# Fitting a nanobody to a mixed-charge surface on YjdM

How does a binder grip a surface where acidic and basic side chains lie side by side? This site on the bacterial YjdM C-terminal domain-containing protein is mostly loops, with few hydrophobic groups. Covering it strips water from charges of both signs, a cost that new interactions must repay.

Target: MAEDRRVWKDAFGNELKDGDSVTAIKDLKVRGSSSVVKVGTKVKNIRLSEGDHDIDCKIEGFGAMQLKSEYIKKA

Starting nanobody: EVQLVESGGGLVQAGGSLRLSCAASGRTFSTYSMGWFRQAPGKERTFVARIVASDGSTKYADSVKGRFTISRDNAKNTVYLQMNSLKPEDTAIYYCAADPPLFATYSYAYWGQGTQVTVSS

Co-folded model of the target and the binder:
Amino acid sequence: MAEDRRVWKDAFGNELKDGDSVTAIKDLKVRGSSSVVKVGTKVKNIRLSEGDHDIDCKIEGFGAMQLKSEYIKKA
Amino acid sequence: EVQLVESGGGLVQAGGSLRLSCAASGRTFSTYSMGWFRQAPGKERTFVARIVASDGSTKYADSVKGRFTISRDNAKNTVYLQMNSLKPEDTAIYYCAADPPLFATYSYAYWGQGTQVTVSS
């Protein structure tokens, strides 16, 4: 049997791919920071994670980080 | 605050099965994504499996895919790890962890004390 390929989806069921742009749909706390990723924050050029997270990205003010796919919408 | 208590660990022969349970106390268990991690002696703790609160989707470490199944029962405030086809390399302390909602990343703020799983050849 072929391994099921994991399909990453945004909060609305849209399939995510490497290089996509997404938008945060909630204010998201970041551990170790007094700042939050605000709803509406646009995140470009995401990478789907092979590890225990959903996507890898870079956000101004936070640097390289991960985002849960449940809190984003594909642009 | 959430408190987590693991149970179901023990000694089992290779090829056998165990089911781990993690009982959670707290008002909003259903909103927490839950994970299982494991730590062998002298090694770093590693990810085993997670189940997402919002949609029930799961993820597994490559080393356990097809053998382990994570599930949750929100009515019982409990998360489970069904471990089948166990191998000696699965020997570790298994930890349950809870990840609160509205954090950008899986940060797993709450941890249980762990339950020992020993797989003999």

Every structure and binding verdict here comes from computation, with no experimental measurement behind it. Numbering is sequential along each chain and follows no antibody scheme.

In the starting model, the binder's CDR2 loop meets target Asp52, Asp54 and Glu70, while CDR3 lies against target Leu28, Lys29 and Lys68. Each mutant is compared with the parent sequence, meaning the best design so far.

## 1. V52R/K59Y

The CDR2 mutant V52R/K59Y is superior by the score. Binder Val52 only grazes target Glu70, whereas arginine forms salt bridges with Asp54 and Glu70 and a hydrogen bond to Ser69. Binder Tyr59 keeps lysine's packing against target Arg6, Gly51 and Asp52 without placing a positive charge beside Arg6.

Both changes plausibly improve the charge match, though their contributions cannot be separated. Both enter the parent sequence.

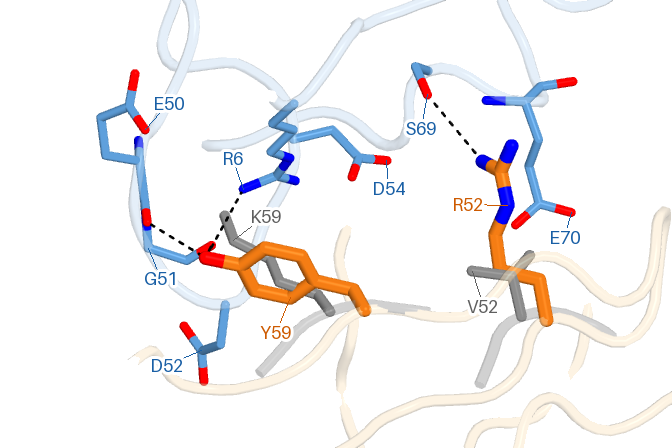
V52R/K59Y near target Arg6, Asp54, Ser69 and Glu70, with old side chains gray, new ones orange and target residues blue. Throughout, dashed lines are the polar contacts of just the one model drawn; the text follows the consensus of the predictions, so the two can differ.

## 2. A104Q/T105Y

A104Q/T105Y, in CDR3, gives a large predicted loss. In the parent sequence, binder Ala104 rests against target Leu28 and shares backbone hydrogen bonds with Lys29 and Lys68, while binder Thr105 touches target Gln66. The mutant has no reliable modelled placement. Backbone pairing requires a close approach, which either larger side chain might obstruct.

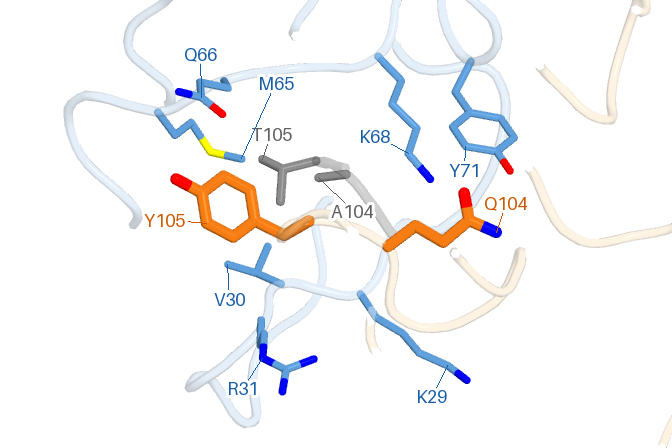
A104Q/T105Y overlaid on the parent pose, near target Lys29, Gln66 and Lys68.

## 3. R52S/D99Q

By the score, R52S/D99Q is far inferior. It removes the charges behind the salt bridges from binder Arg52 to target Asp54 and Glu70, and from CDR3 Asp99 to target Lys68. No dependable complex emerges. Lost charge pairing is a likely cause, but either change could dominate.

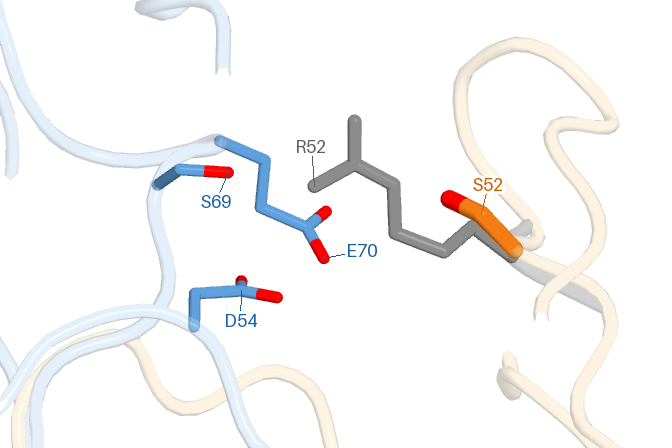
R52S superimposed on the parent pose, beside target Asp54, Ser69 and Glu70.

## 4. A53G/Y106A

A large predicted loss follows A53G/Y106A. Binder position 53, in CDR2, makes no persistent contact as either residue. In CDR3, Tyr106 lies against target His53, Asp54 and Lys68 and hydrogen-bonds to Asp54, whereas alanine merely brushes Gln66.

The interface also shifts: binder Tyr59 loses its hydrogen bonds to the target backbone, while binder Asp99 and Phe103 gain contacts with target Arg31. The missing ring and hydroxyl offer the simplest explanation, although glycine may also loosen CDR2.

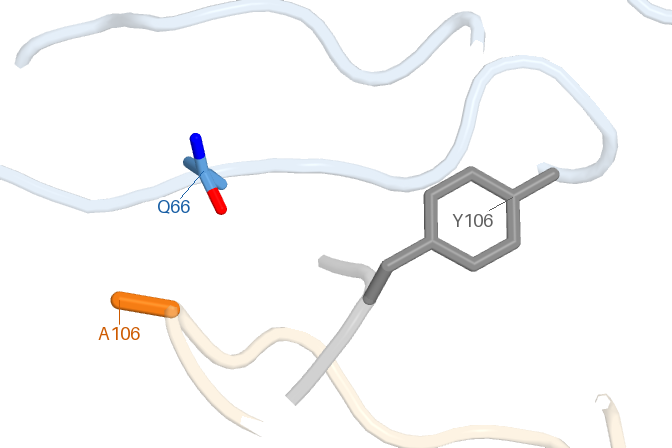
Y106A near target Gln66, with the parent binder laid onto the mutant's pose.

## 5. Y59H/F103R

Y59H/F103R brings a predicted gain. Binder His59 gives up tyrosine's packing with target Gly51 and Asp52 and its bond to the Glu50 backbone, but adds a hydrogen bond to Arg6. Neutral histidine has a ring nitrogen suited to accepting such a bond.

In CDR3, Arg103 preserves phenylalanine's contact with target Lys29 and its backbone hydrogen bond to Lys68. It also brings a like charge near Lys29, so the contacts do not fully explain the gain. Both changes carry forward, joining Arg52 in the parent sequence.

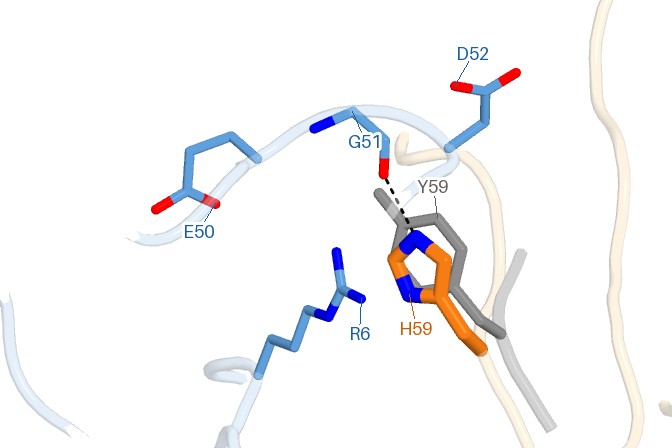
Y59H among target Arg6, Glu50, Gly51 and Asp52.

## 6. H59Y/A104S

H59Y/A104S is far inferior by the score. It replaces the histidine bonded to target Arg6 and adds a hydroxyl where binder Ala104 meets target Leu28, and the mutant cannot be placed with confidence. Since mutant 1 accommodates Tyr59, suspicion falls on serine, whose polar group may suit a leucine neighbor poorly. The backgrounds differ, however, so this remains an inference.

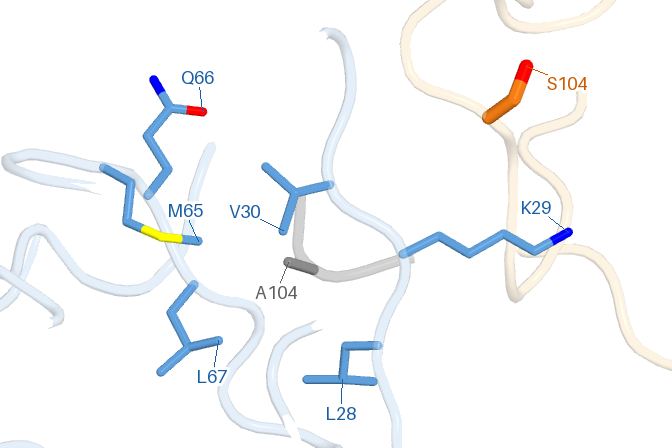
A104S overlaid on the parent pose, near target Leu28, Lys29 and Leu67.

## 7. L102Q/A104Y

The CDR3 pair L102Q/A104Y produces a large predicted loss. Binder Leu102 normally nestles against target Lys26 and Tyr71, with its backbone bonded to Lys29 and Tyr71. The mutant's contacts are uncertain. Glutamine may weaken that nonpolar packing, and tyrosine may be too bulky for alanine's place beside target Leu28.

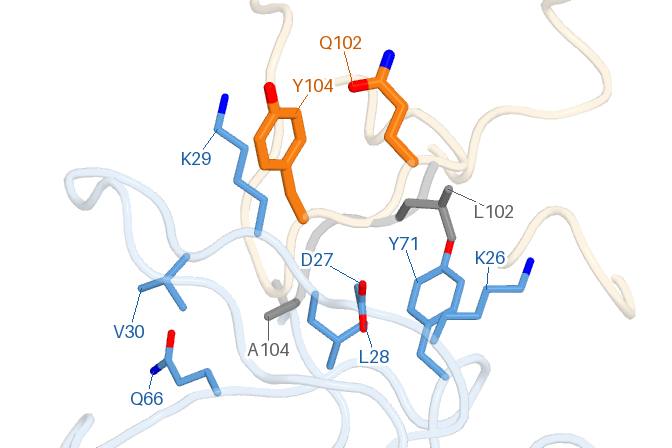
L102Q/A104Y with target Lys26, Leu28, Lys29 and Tyr71.

## 8. L102Q/A104N

L102Q/A104N scores as far inferior to the parent sequence, and no trustworthy pose results. Asparagine is smaller than tyrosine, but the binder now offers polar amides where hydrocarbon met target Lys26, Tyr71 and Leu28. Because this mutant shares L102Q with the previous one, neither isolates position 104.

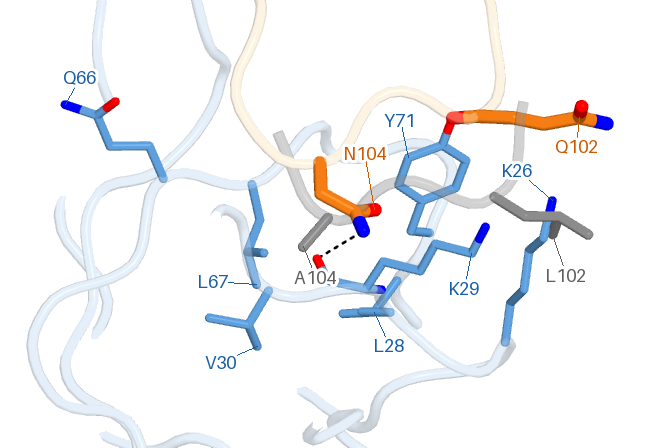
L102Q/A104N with target Lys26, Leu28, Leu67 and Tyr71.

## 9. A104G/Y106M

With A104G/Y106M, the predicted loss is large and the binder's placement is unresolved. Glycine removes the methyl group that touches target Leu28 and makes the backbone more flexible. Methionine is hydrophobic, but it has neither tyrosine's flat ring nor a hydroxyl for target Asp54. Either change could unsettle CDR3.

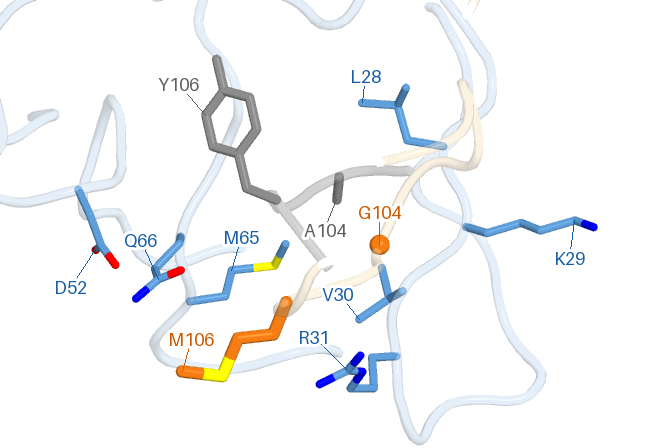
A104G/Y106M laid onto the parent pose, near target Leu28, Lys29, Asp52 and Gln66.

## 10. P100R/Y106D

The score rates P100R/Y106D far inferior. In the parent CDR3, the backbone of Pro100 hydrogen-bonds to target Lys68, and its rigid ring may help shape the loop. Aspartate at binder position 106 would swap aromatic packing for a negative charge near target Asp54. With no reliable complex to inspect, both explanations are tentative.

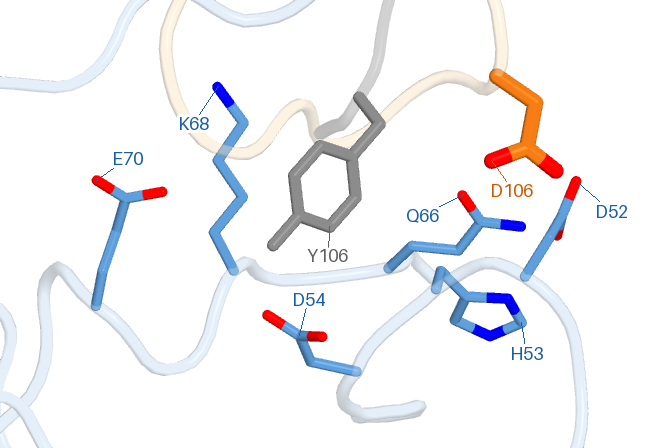
Y106D superimposed on the parent pose, beside target His53, Asp54 and Lys68.

## 11. L102P/S107K

L102P/S107K, in CDR3, leads to a large predicted loss, with no settled pose. Proline restricts the backbone and lacks an amide hydrogen, so it may disrupt the bonds between binder Leu102 and target Lys29 and Tyr71. Binder Ser107 scarcely reaches target Arg31, but a longer, positive lysine could be repelled by it.

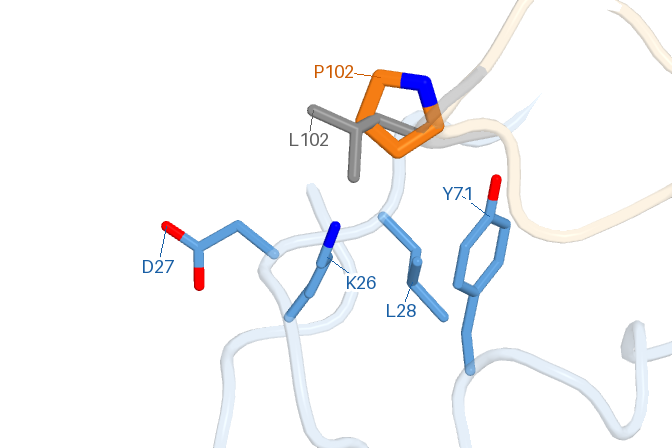
L102P beside target Lys26, Asp27, Leu28 and Tyr71.

## 12. H59Y/Y106A

H59Y/Y106A is inferior by a wide margin in the score. The binder loses the histidine that bonds to target Arg6 and the ring that covers His53, Asp54 and Lys68, and its position becomes uncertain. Y106A also accompanies a large predicted loss in mutant 4, alongside a different change, which strengthens the case for Tyr106.

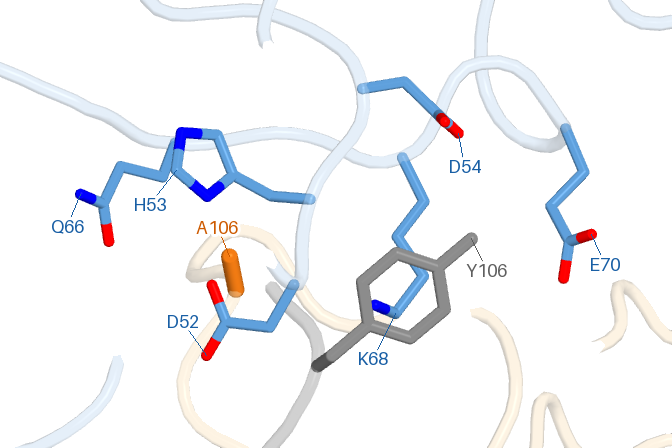
Y106A with target His53, Asp54, Gln66 and Lys68.

## 13. H59Y/Y106G

For H59Y/Y106G, the result is another large predicted loss. Glycine leaves binder position 106 with no side chain to offer target His53, Asp54 or Lys68, and no convincing complex is found. This fits a need for the tyrosine, though the change at binder position 59 may contribute.

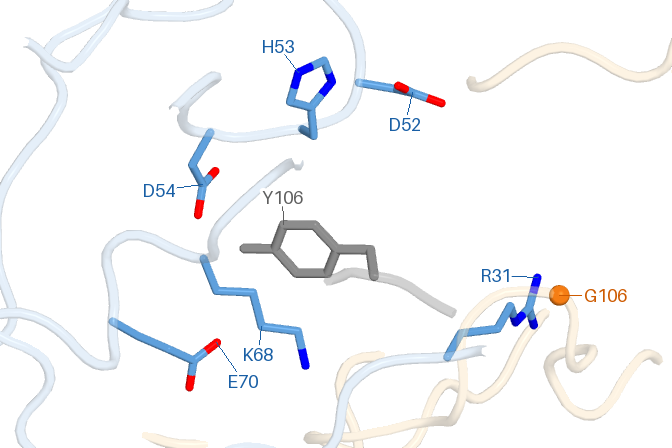
Y106G overlaid on the parent pose, near target His53, Asp54 and Lys68.

## 14. A104P/Y106R

A104P/Y106R comes out far inferior by the score. Arginine could in principle pair with target Asp54, but the model gives no credible arrangement to support that. Proline may break the backbone pairing that binder Ala104 makes with target Lys29 and Lys68, while arginine would put a positive charge where tyrosine meets Lys68.

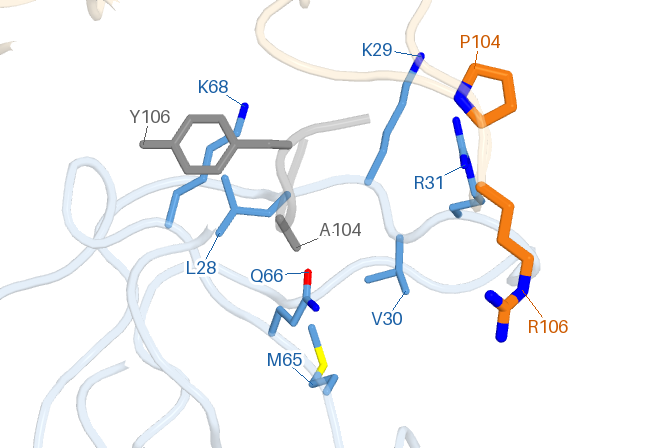
A104P/Y106R laid onto the parent pose, near target Leu28, Lys29, Arg31 and Lys68.

## 15. R52K/T105R

R52K/T105R incurs a large predicted loss. In the current parent sequence, Arg52 forms a salt bridge with target Asp54, hydrogen-bonds to Ser69 and leans on Glu70. Lysine keeps the charge but lacks the broad guanidinium group that can span several partners. Arginine at binder position 105 may also crowd target Gln66 or repel Arg31. The mutant's pose is too uncertain to distinguish these possibilities.

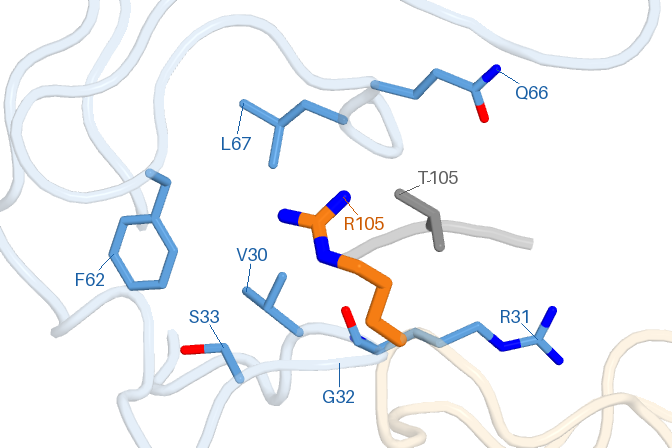
T105R superimposed on the parent pose, near target Val30, Arg31 and Gln66.

## 16. R52E/R103M

R52E/R103M is far inferior by the score. Binder Glu52 faces target Asp54 and Glu70 with a like charge. Hydrogen bonds also disappear between binder Ser54 and target Glu70, and between binder His59 and the target Gly51 backbone. Binder Met103 keeps the contacts with target Lys29 and Lys68 and adds packing against Arg31, so repulsion at position 52 is the likelier cause.

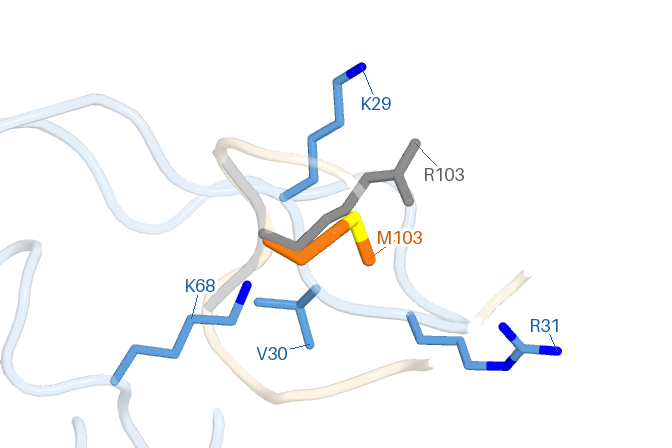
R103M with target Lys29, Val30, Arg31 and Lys68.

## What this target wants from a binder

The best design is mutant 5, which carries V52R/K59H/F103R relative to the start. It is far superior to the start by the score, and its interface is predicted with confidence.

Final sequence: EVQLVESGGGLVQAGGSLRLSCAASGRTFSTYSMGWFRQAPGKERTFVARIRASDGSTHYADSVKGRFTISRDNAKNTVYLQMNSLKPEDTAIYYCAADPPLRATYSYAYWGQGTQVTVSS

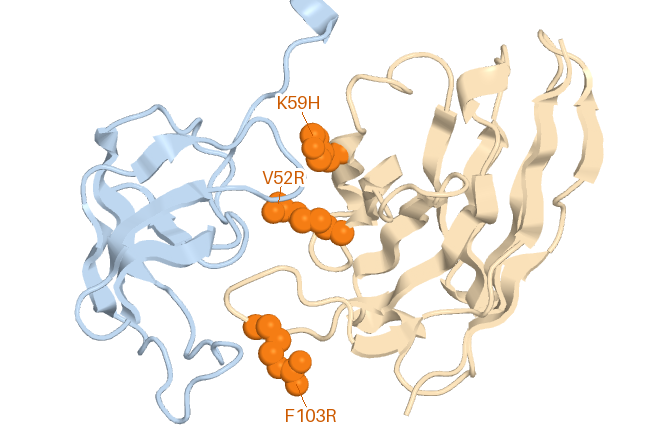
The final complex, with the target pale blue, the binder pale orange and the V52R/K59H/F103R side chains as orange spheres.

The predictions favor matching charge locally. Binder Arg50 and Arg52 pair with target Asp54, binder Asp99 pairs with target Lys68, and binder His59 offers target Arg6 a hydrogen-bonding partner.

In CDR3, they favor a backbone that can bond to target Lys29 and Lys68, supported by Pro100, a hydrophobic Leu102, a small nonpolar Ala104 and a compact Thr105. Tyr106 supplies both aromatic packing and a hydrogen bond. Binder position 103 appears more permissive, keeping its main contacts as phenylalanine, arginine or methionine.

The predictions argue against an acid at binder position 52, proline at 102 or 104, added bulk or polarity at 104, and removal of the ring at 106. Because every mutant combines changes, these preferences are inferred from recurring patterns and modelled contacts.